# Mutating a nanobody against a TfoX N-terminal domain-containing protein

The target is a TfoX N-terminal domain-containing protein from Methanobacterium.

Target sequence: MKYYDEIISGKLRLQLEKEIMDWPDVSTKKMFGCPCYMVDEKIFVFLVTNGIVITQLKPDELKGLQKLTNTLYFQAGKRTVKKWTKITVTSEAELMQLLPYIKMSYNSLMGD

Starting nanobody, numbered sequentially like the target rather than by an antibody scheme: EVQLVESGGGLVQAGGSLRLSCVASGITISTDTMAWYRQPPGNERDWVATISSGSTYYADSVKGRFTVSRDNAKNTLYLQMNSLEPEDTATYYCWDNKYSIWGQGTLVTVSS

Predicted complex (target, then binder):
């Protein structure tokens, strides 16, 4: 199954990159066709069709996100990846509301 | 020292207006993605509005009533709130994406 379709989600990708690619030490890589955004080879957010997956949230940060919007666990085939939080995002406005949580995930990798 | 300071909150009758200010010090906010969030009593923070470059984005519940703007000469983010409703009662926070910082909040109480 294809996890990411650029035709459907390319505008979302462009908007995300405008907001995050200027953050220090961010790199990008395609993994299983998904644009992934990383610090030191560790993913903090990646795109799927009509959504994002945030990977480095602390438990209290995740609870805050869950009150803001519906969240799902990421599914890798039949396996549920409970640490990876999938959020449906179909508009730029929906992406903008999530920016603090994407930044929290990134900050977890920066080692304050 | 990098700091965001909100002001302009207070008690207002339903149907009234307020303008919130968020003054930044120690940073220049002219190109930063910035947002307003609010925390109703006993609840988690909700997204209100974001300004990013020349674009503005709004939660559905405030669209058409609230306007986010910024005055670069005063290094200040604004939230103009019109047609206020009791449901708008909350502590309002500003957030700067680049520095991942929040202000201390300013309380808005809307009475019927």
């Amino acid at each position: 199954m294809k996890y990411y379709d650029e035709i459907i989600s390319g505008k979302l990708r462009l908007q995300l990159e405008k907001e995050i690619m200027d953050w220090p030490d961010v790199s990008t890589k395609k993994m299983f066709g998904c644009p992934c955004y990383m610090v030191d080879e560790k993913i903090f957010v990646f795109l799927v069709t009509n959504g994002i997956v945030i990977t480095q949230l602390k438990p209290d940060e995740l609870k805050g996100l869950q009150k803001l919007t519906n969240t799902l666990y990421f599914q890798a085939g039949k396996r549920t990846v409970k640490k990876w939080t999938k959020i449906t995002v179909t508009s730029e406005a929906e992406l903008m509301q999530l920016l603090p949580y994407i930044k929290m995930s990134y900050n977890s990798l920066m080692g304050d | 020292e990098v700091q965001l300071v909100e002001s302009g909150g207070g008690l207002v009758q339903a149907g009234g207006s307020l303008r919130l200010s968020c003054v930044a010090s120690g940073i220049t906010i002219s190109t930063d993605t910035m947002a307003w969030y609010r925390q109703p009593p006993g609840n988690e923070r909700d997204w209100v509005a974001t300004i990013s470059s020349g674009s503005t984005y709004y939660a559905d519940s405030v669209k058409g009533r609230f306007t986010v703007s910024r005055d670069n000469a005063k290094n200040t983010l604004y939230l103009q709130m019109n047609s206020l409703e009791p449901e708008d009662t909350a502590t309002y926070y500003c957030w700067d994406n680049k520095y991942s910082i929040w202000g201390q909040g300013t309380l808005v109480t809307v009475s019927s």

All structures and binding outcomes here are computational predictions, and none comes from an assay.

## 1. Y57H

What Y57H does to predicted binding is weaken it sharply. In the starting design, our first baseline, Tyr57 of the binder's CDR2 rests against the target's helical residues Glu92, Ala93 and Met96. The mutant cannot be placed with confidence. Histidine's smaller, more polar ring may cover this partly hydrophobic patch poorly.

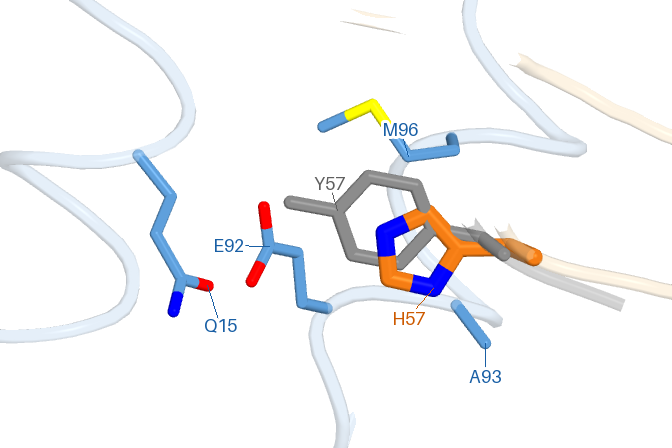
Y57H near target Gln15, Glu92, Ala93 and Met96, with the old side chain in gray, the new one in orange and target residues in blue. Throughout, dashed lines are the polar contacts of just the one model drawn; some don't hold up in repeat predictions, and the text doesn't count them.

## 2. T33R

In terms of predicted binding, T33R is a large step backward from the baseline. Thr33 in CDR1 lies against target Glu19 and hydrogen-bonds to it. Arginine could in principle pair with that glutamate, but no reliable pose emerges. It may simply be too long for a space that threonine fits.

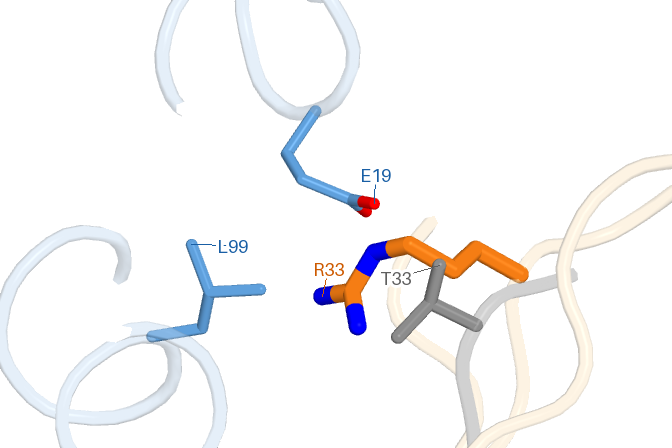
T33R with target Glu19 and Leu99.

## 3. S52L

With S52L, the binder's computed affinity for the target falls. Ser52 in CDR2 provides another hydrogen bond to target Glu19. Leucine cannot form that bond and adds nonpolar bulk near a charged group, which may be why the mutant's placement is uncertain.

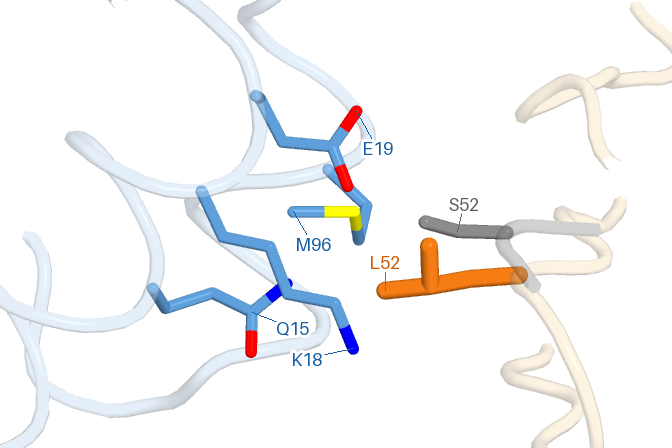
S52L beside target Gln15, Lys18, Glu19 and Met96.

## 4. Y57M

In silico, Y57M should lower affinity for the target. Methionine is hydrophobic but flexible, and lacks the flat face that tyrosine offers to target Glu92, Ala93 and Met96. No dependable binding geometry is found, suggesting that hydrophobicity alone is not enough here.

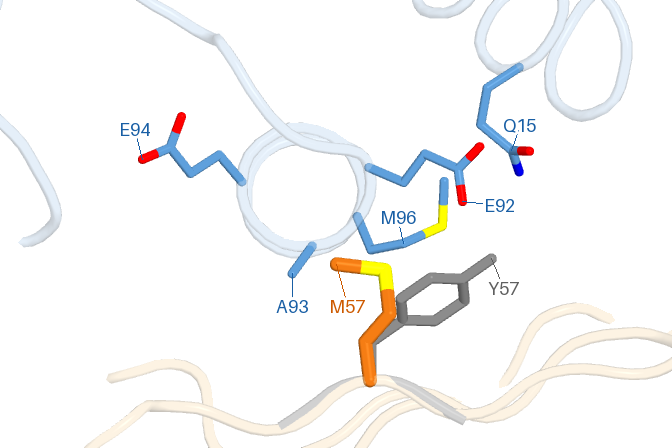
Y57M laid onto the earlier design's pose, with target Gln15, Glu92, Ala93, Glu94 and Met96.

## 5. N97F

N97F is predicted to weaken binding. The binder's Asn97, in CDR3, touches Trp23 in a target loop, while its backbone hydrogen-bonds to target Lys103. Phenylalanine might seem a natural partner for tryptophan, yet the modelled complex becomes uncertain. The ring is perhaps too large for the site.

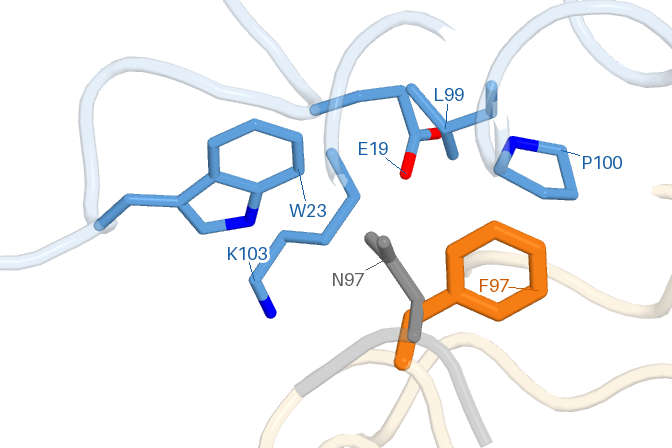
N97F among target Glu19, Trp23, Leu99, Pro100 and Lys103.

## 6. Y57S

For predicted binding, Y57S is a step back from the baseline. Serine retains a hydroxyl but gives up the ring that covers target Glu92, Ala93 and Met96. The mutant has no trustworthy pose, plausibly because so short a side chain leaves that patch bare.

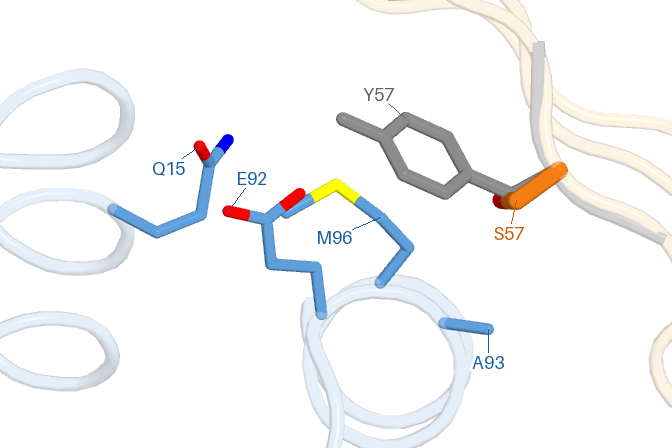
Y57S overlaid on the earlier design's pose, near target Gln15, Glu92, Ala93 and Met96.

## 7. N97V

When N97V modifies the binder, its computed affinity rises. Like asparagine, valine touches target Trp23 and keeps the backbone hydrogen bond to target Lys103. With the partners unchanged, the likely explanation is a better chemical match: valine presents a nonpolar surface to the tryptophan without phenylalanine's bulk. N97V is carried into the new baseline.

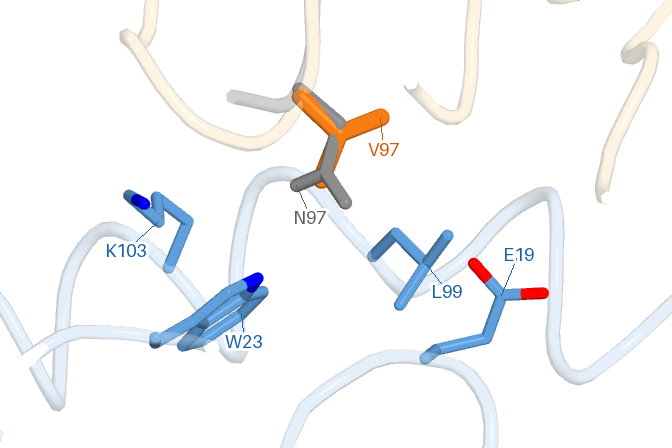
N97V with target Glu19, Trp23, Leu99 and Lys103.

## 8. Y57Q

In silico, Y57Q should lower affinity greatly. In the new baseline, Tyr57 leans on target Glu92 and Met96. Glutamine substitutes a flexible chain ending in a polar amide, probably a poor cover for methionine, and the binder's position can no longer be assigned reliably.

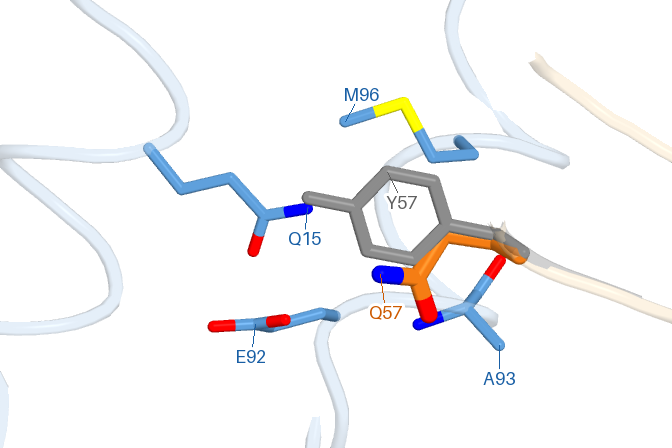
Y57Q placed on the earlier design's pose, beside target Gln15, Glu92, Ala93 and Met96.

## 9. Y57H with Val97

What Y57H does to the updated baseline is greatly weaken its predicted binding. Tyrosine's contacts with target Glu92 and Met96 give way to an unresolved pose. Histidine fares as it did in the starting design, so the gain in CDR3 does not appear to compensate for this change in CDR2.

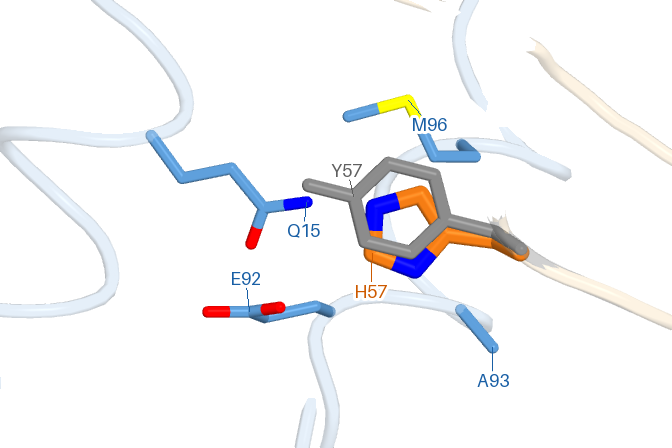
Y57H superimposed on the earlier design's pose, with target Gln15, Glu92, Ala93 and Met96.

## 10. S52K

In terms of computed binding, S52K falls far behind the baseline. It replaces serine's hydrogen bond to target Glu19 with the possibility of a salt bridge, but no convincing pose results. Lysine may overshoot a partner that serine already reaches, and the target's nearby Lys18 could repel it.

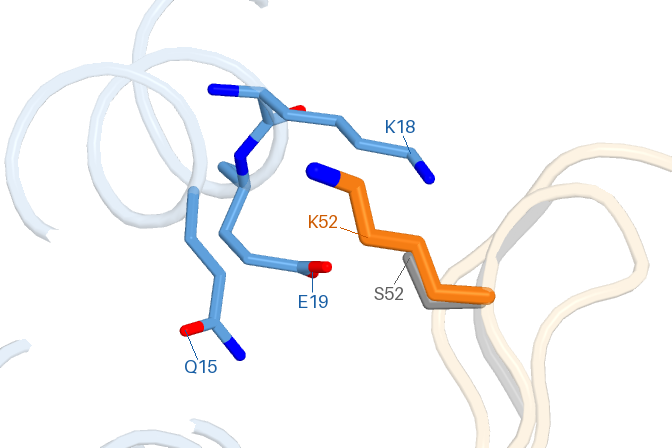
S52K laid onto the earlier design's pose, near target Gln15, Lys18 and Glu19.

## 11. S52Y

With S52Y, the binder's predicted affinity drops steeply. Tyrosine has a hydroxyl, as serine does, but holds it at the far end of a large ring, probably too far out to reproduce the bond to target Glu19. The model again gives no clear placement.

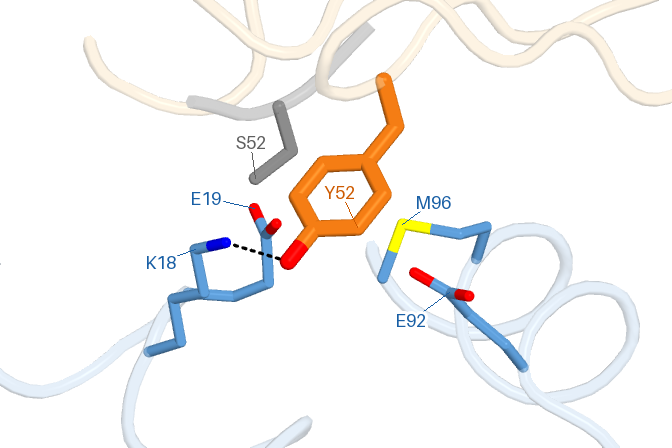
S52Y with target Lys18, Glu19, Glu92 and Met96.

## 12. T50S

In silico, T50S should leave affinity about where it is. Thr50 in CDR2 touches target Met96, and serine does too, despite having one methyl group fewer. Elsewhere, the binder's Ser100 loses its packing against target Lys103. The methyl seems dispensable, but removing it brings no advantage, so the baseline keeps Thr50.

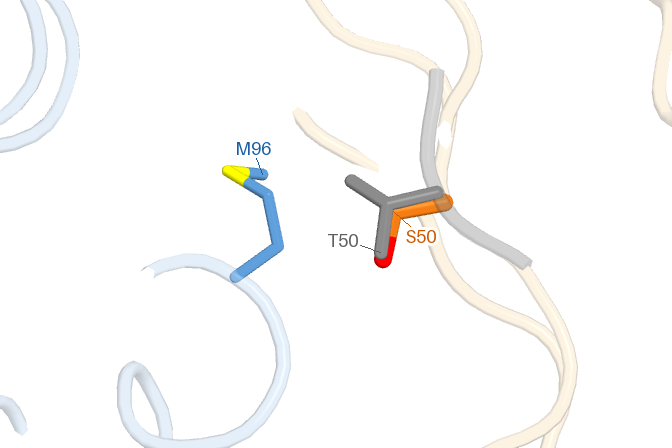
T50S next to target Met96.

## 13. Y57F

What Y57F does to predicted binding is leave it essentially as is. Phenylalanine keeps the contacts with target Glu92 and Met96 and also touches Ala93. Since only the hydroxyl is removed, this comparison suggests that the six-membered aromatic ring supplies most of what the position contributes. Tyr57 stays in the baseline.

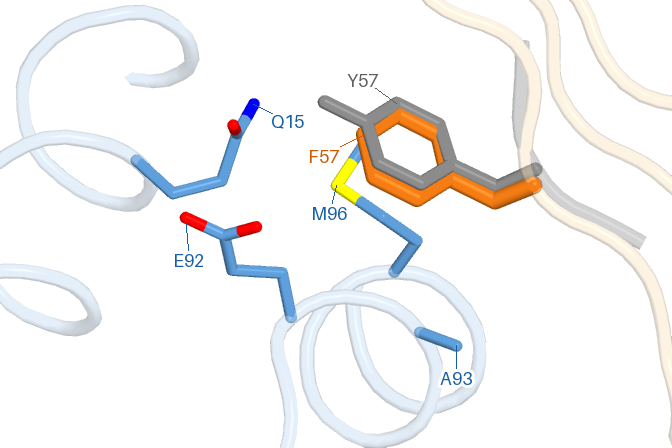
Y57F beside target Gln15, Glu92, Ala93 and Met96.

## 14. Y99N

In terms of predicted binding, Y99N is an improvement over the baseline. Neither tyrosine nor asparagine at this CDR3 position makes lasting contact with the target. The binder's neighboring Lys98 gains packing against target Trp23, while its Ser100 loses packing against target Lys103. The loop may settle differently, though the contacts do not clearly explain the gain. Y99N joins N97V in the baseline.

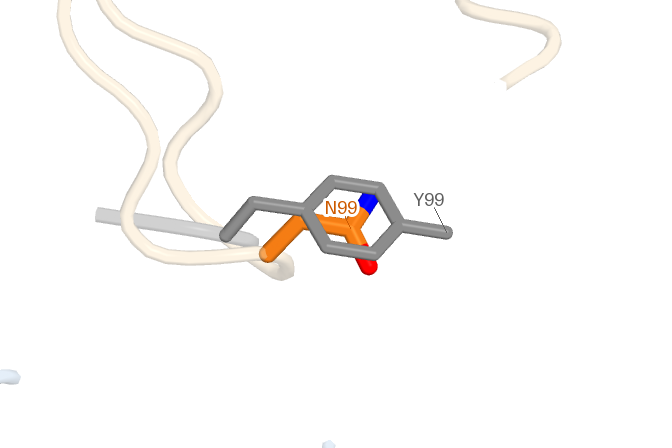
Y99N, with no target residue close enough to be drawn.

## 15. S100D

S100D modifies the binder's CDR3, and computed affinity rises substantially. In the baseline, Ser100 only grazes the target's helical residues Lys103 and Asn107. Aspartate settles against Lys103 and hydrogen-bonds to Asn107. Its carboxylate is a good hydrogen-bond acceptor, and a negative charge near the lysine probably helps as well, although no salt bridge is modelled. The baseline now carries N97V, Y99N and S100D.

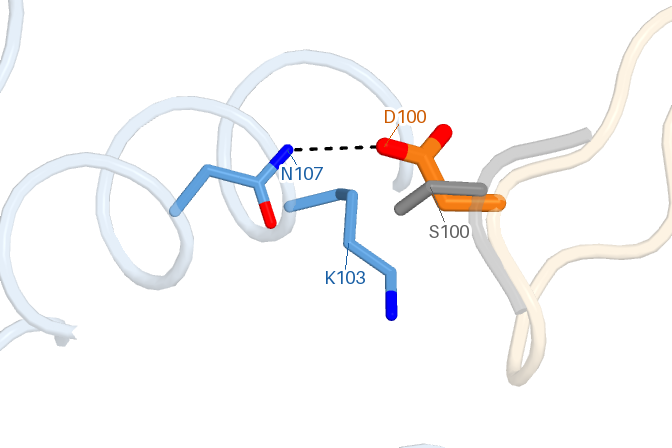
S100D with target Lys103 and Asn107.

## 16. S52V

In silico, S52V should reduce affinity. Valine lies against target Lys18, Glu19 and Met96, but serine's hydrogen bond to Glu19 is gone. Touching more residues need not mean a better interface: the added packing apparently fails to repay the loss of a polar partner for the glutamate.

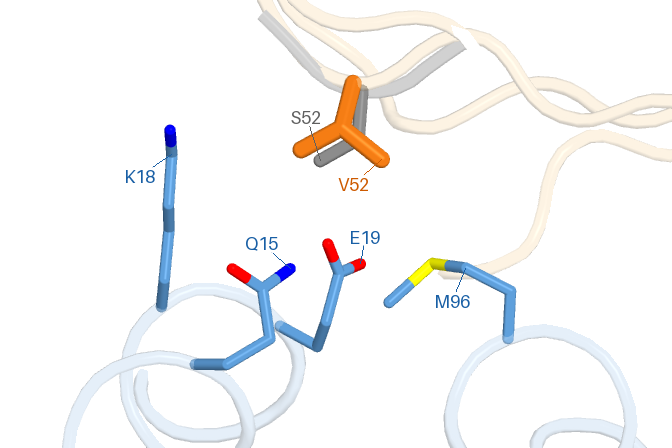
S52V among target Gln15, Lys18, Glu19 and Met96.

## 17. S52N

S52N leaves predicted binding much as it is. Asparagine preserves the hydrogen bond to target Glu19, having an amide that can stand in for serine's hydroxyl. Alongside the leucine, lysine, tyrosine and valine mutants, this points to a need for a compact, neutral hydrogen-bond donor. The baseline retains Ser52.

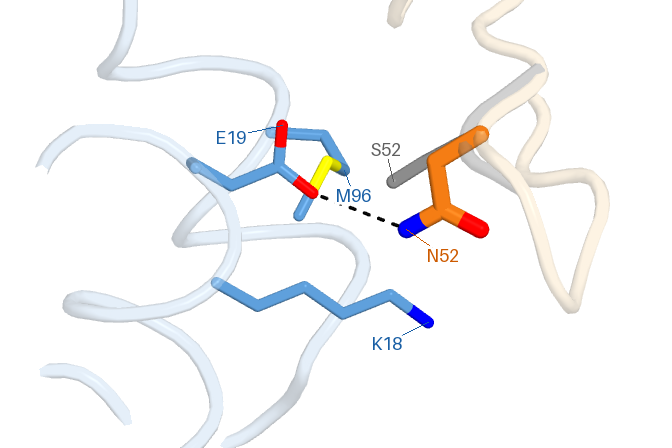
S52N near target Lys18, Glu19 and Met96.

## 18. Y57R

For predicted binding, Y57R is a major step backward. In this baseline, Tyr57 hydrogen-bonds to target Glu92 and packs against Glu92, Ala93 and Met96. Arginine trades these contacts for salt bridges to target Glu19 and Glu92.

The rest of the interface shifts too. The binder's Thr33 loses both its hydrogen bond and its packing with Glu19, and the binder's Glu44 goes from a salt bridge with target Lys67 to simple packing. New hydrogen bonds link binder Tyr37 to the backbone of target Met96, and binder Asp46 to target Gln97. The new polar contacts seem not to make up for the lost ring and the disturbance around it.

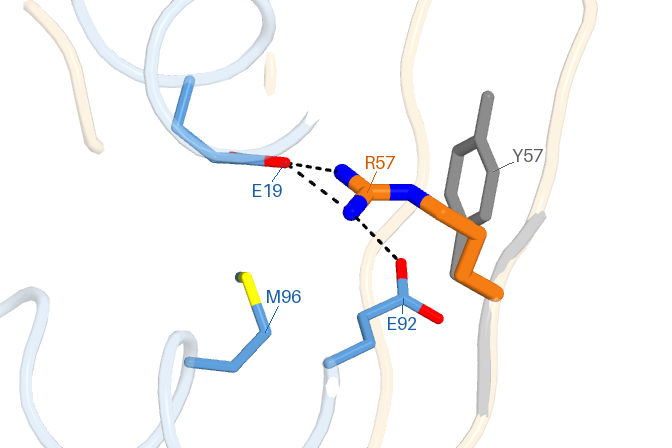
Y57R with target Glu19, Glu92 and Met96, the old binder laid onto the new pose.

## 19. K98W

With K98W, the binder's predicted affinity falls sharply. Lys98 in CDR3 rests against the target's loop residues Asp22 and Trp23, and its backbone hydrogen-bonds to target Lys103. Tryptophan keeps all of this and reaches target Pro24 too, so the contacts do not account for the drop. Losing a positive charge near Asp22 is one possible cause, and strain from the bulky ring is another.

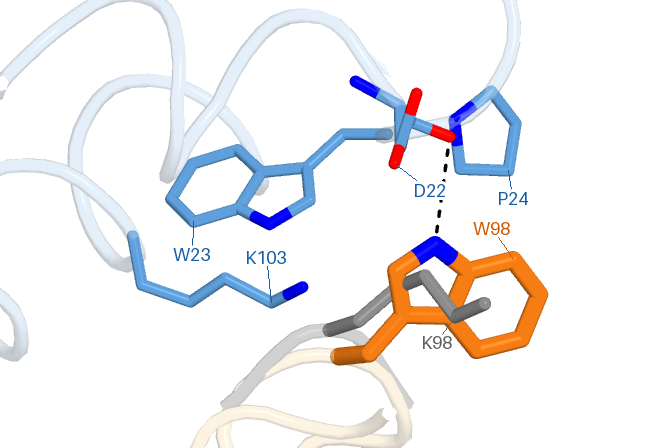
K98W beside target Asp22, Trp23, Pro24 and Lys103.

## The final design

The best design combines N97V, Y99N and S100D, all in CDR3. It is predicted to bind far better than the starting nanobody, and its interface is modelled with confidence.

Final sequence: EVQLVESGGGLVQAGGSLRLSCVASGITISTDTMAWYRQPPGNERDWVATISSGSTYYADSVKGRFTVSRDNAKNTLYLQMNSLEPEDTATYYCWDVKNDIWGQGTLVTVSS

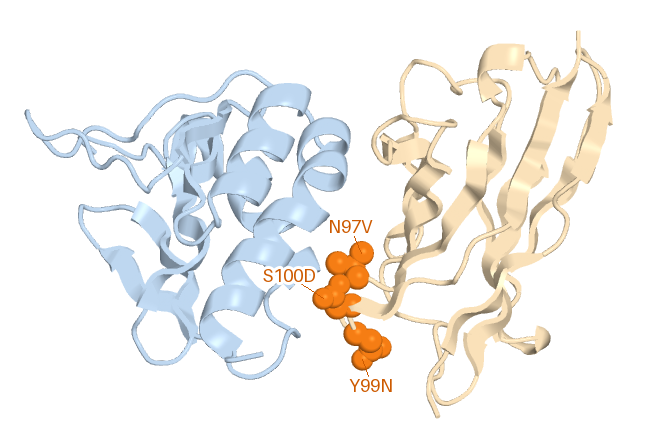
The whole final complex, with the target in pale blue, the binder in pale orange and the side chains that differ from the start as orange spheres.

## What this target wants from a binder

In CDR3, the predictions favor a small hydrophobic side chain at position 97, where valine meets target Trp23 and Leu99 in the final design. They favor aspartate at 100, facing target Lys103 and Asn107, and retaining lysine at 98 beside target Asp22 and Trp23. The backbones of binder residues 97 and 98 both hydrogen-bond to Lys103. At 99, asparagine is preferred to tyrosine despite making no steady contact.

Around target Glu19, the predictions favor compact, neutral hydrogen-bond donors: threonine at binder position 33, and serine or asparagine at 52. The patch formed by target Glu92, Ala93 and Met96 calls for tyrosine or phenylalanine at 57, while either threonine or serine serves at 50.

The remaining modelled contacts come from binder residues left unmutated, so their preferences are untested. Trp47 lies on target Ala93, Met96 and Gln97, and Trp95 on target Leu99, Pro100 and Lys103. Tyr37 touches target Pro100, and Glu44 forms a salt bridge with target Lys67.

The predictions argue against large aromatics at binder positions 52, 97 and 98, nonpolar side chains at 52, and giving up the six-membered ring at 57. They also disfavor long, positively charged side chains at 33, 52 and 57, however inviting the target's nearby glutamates look.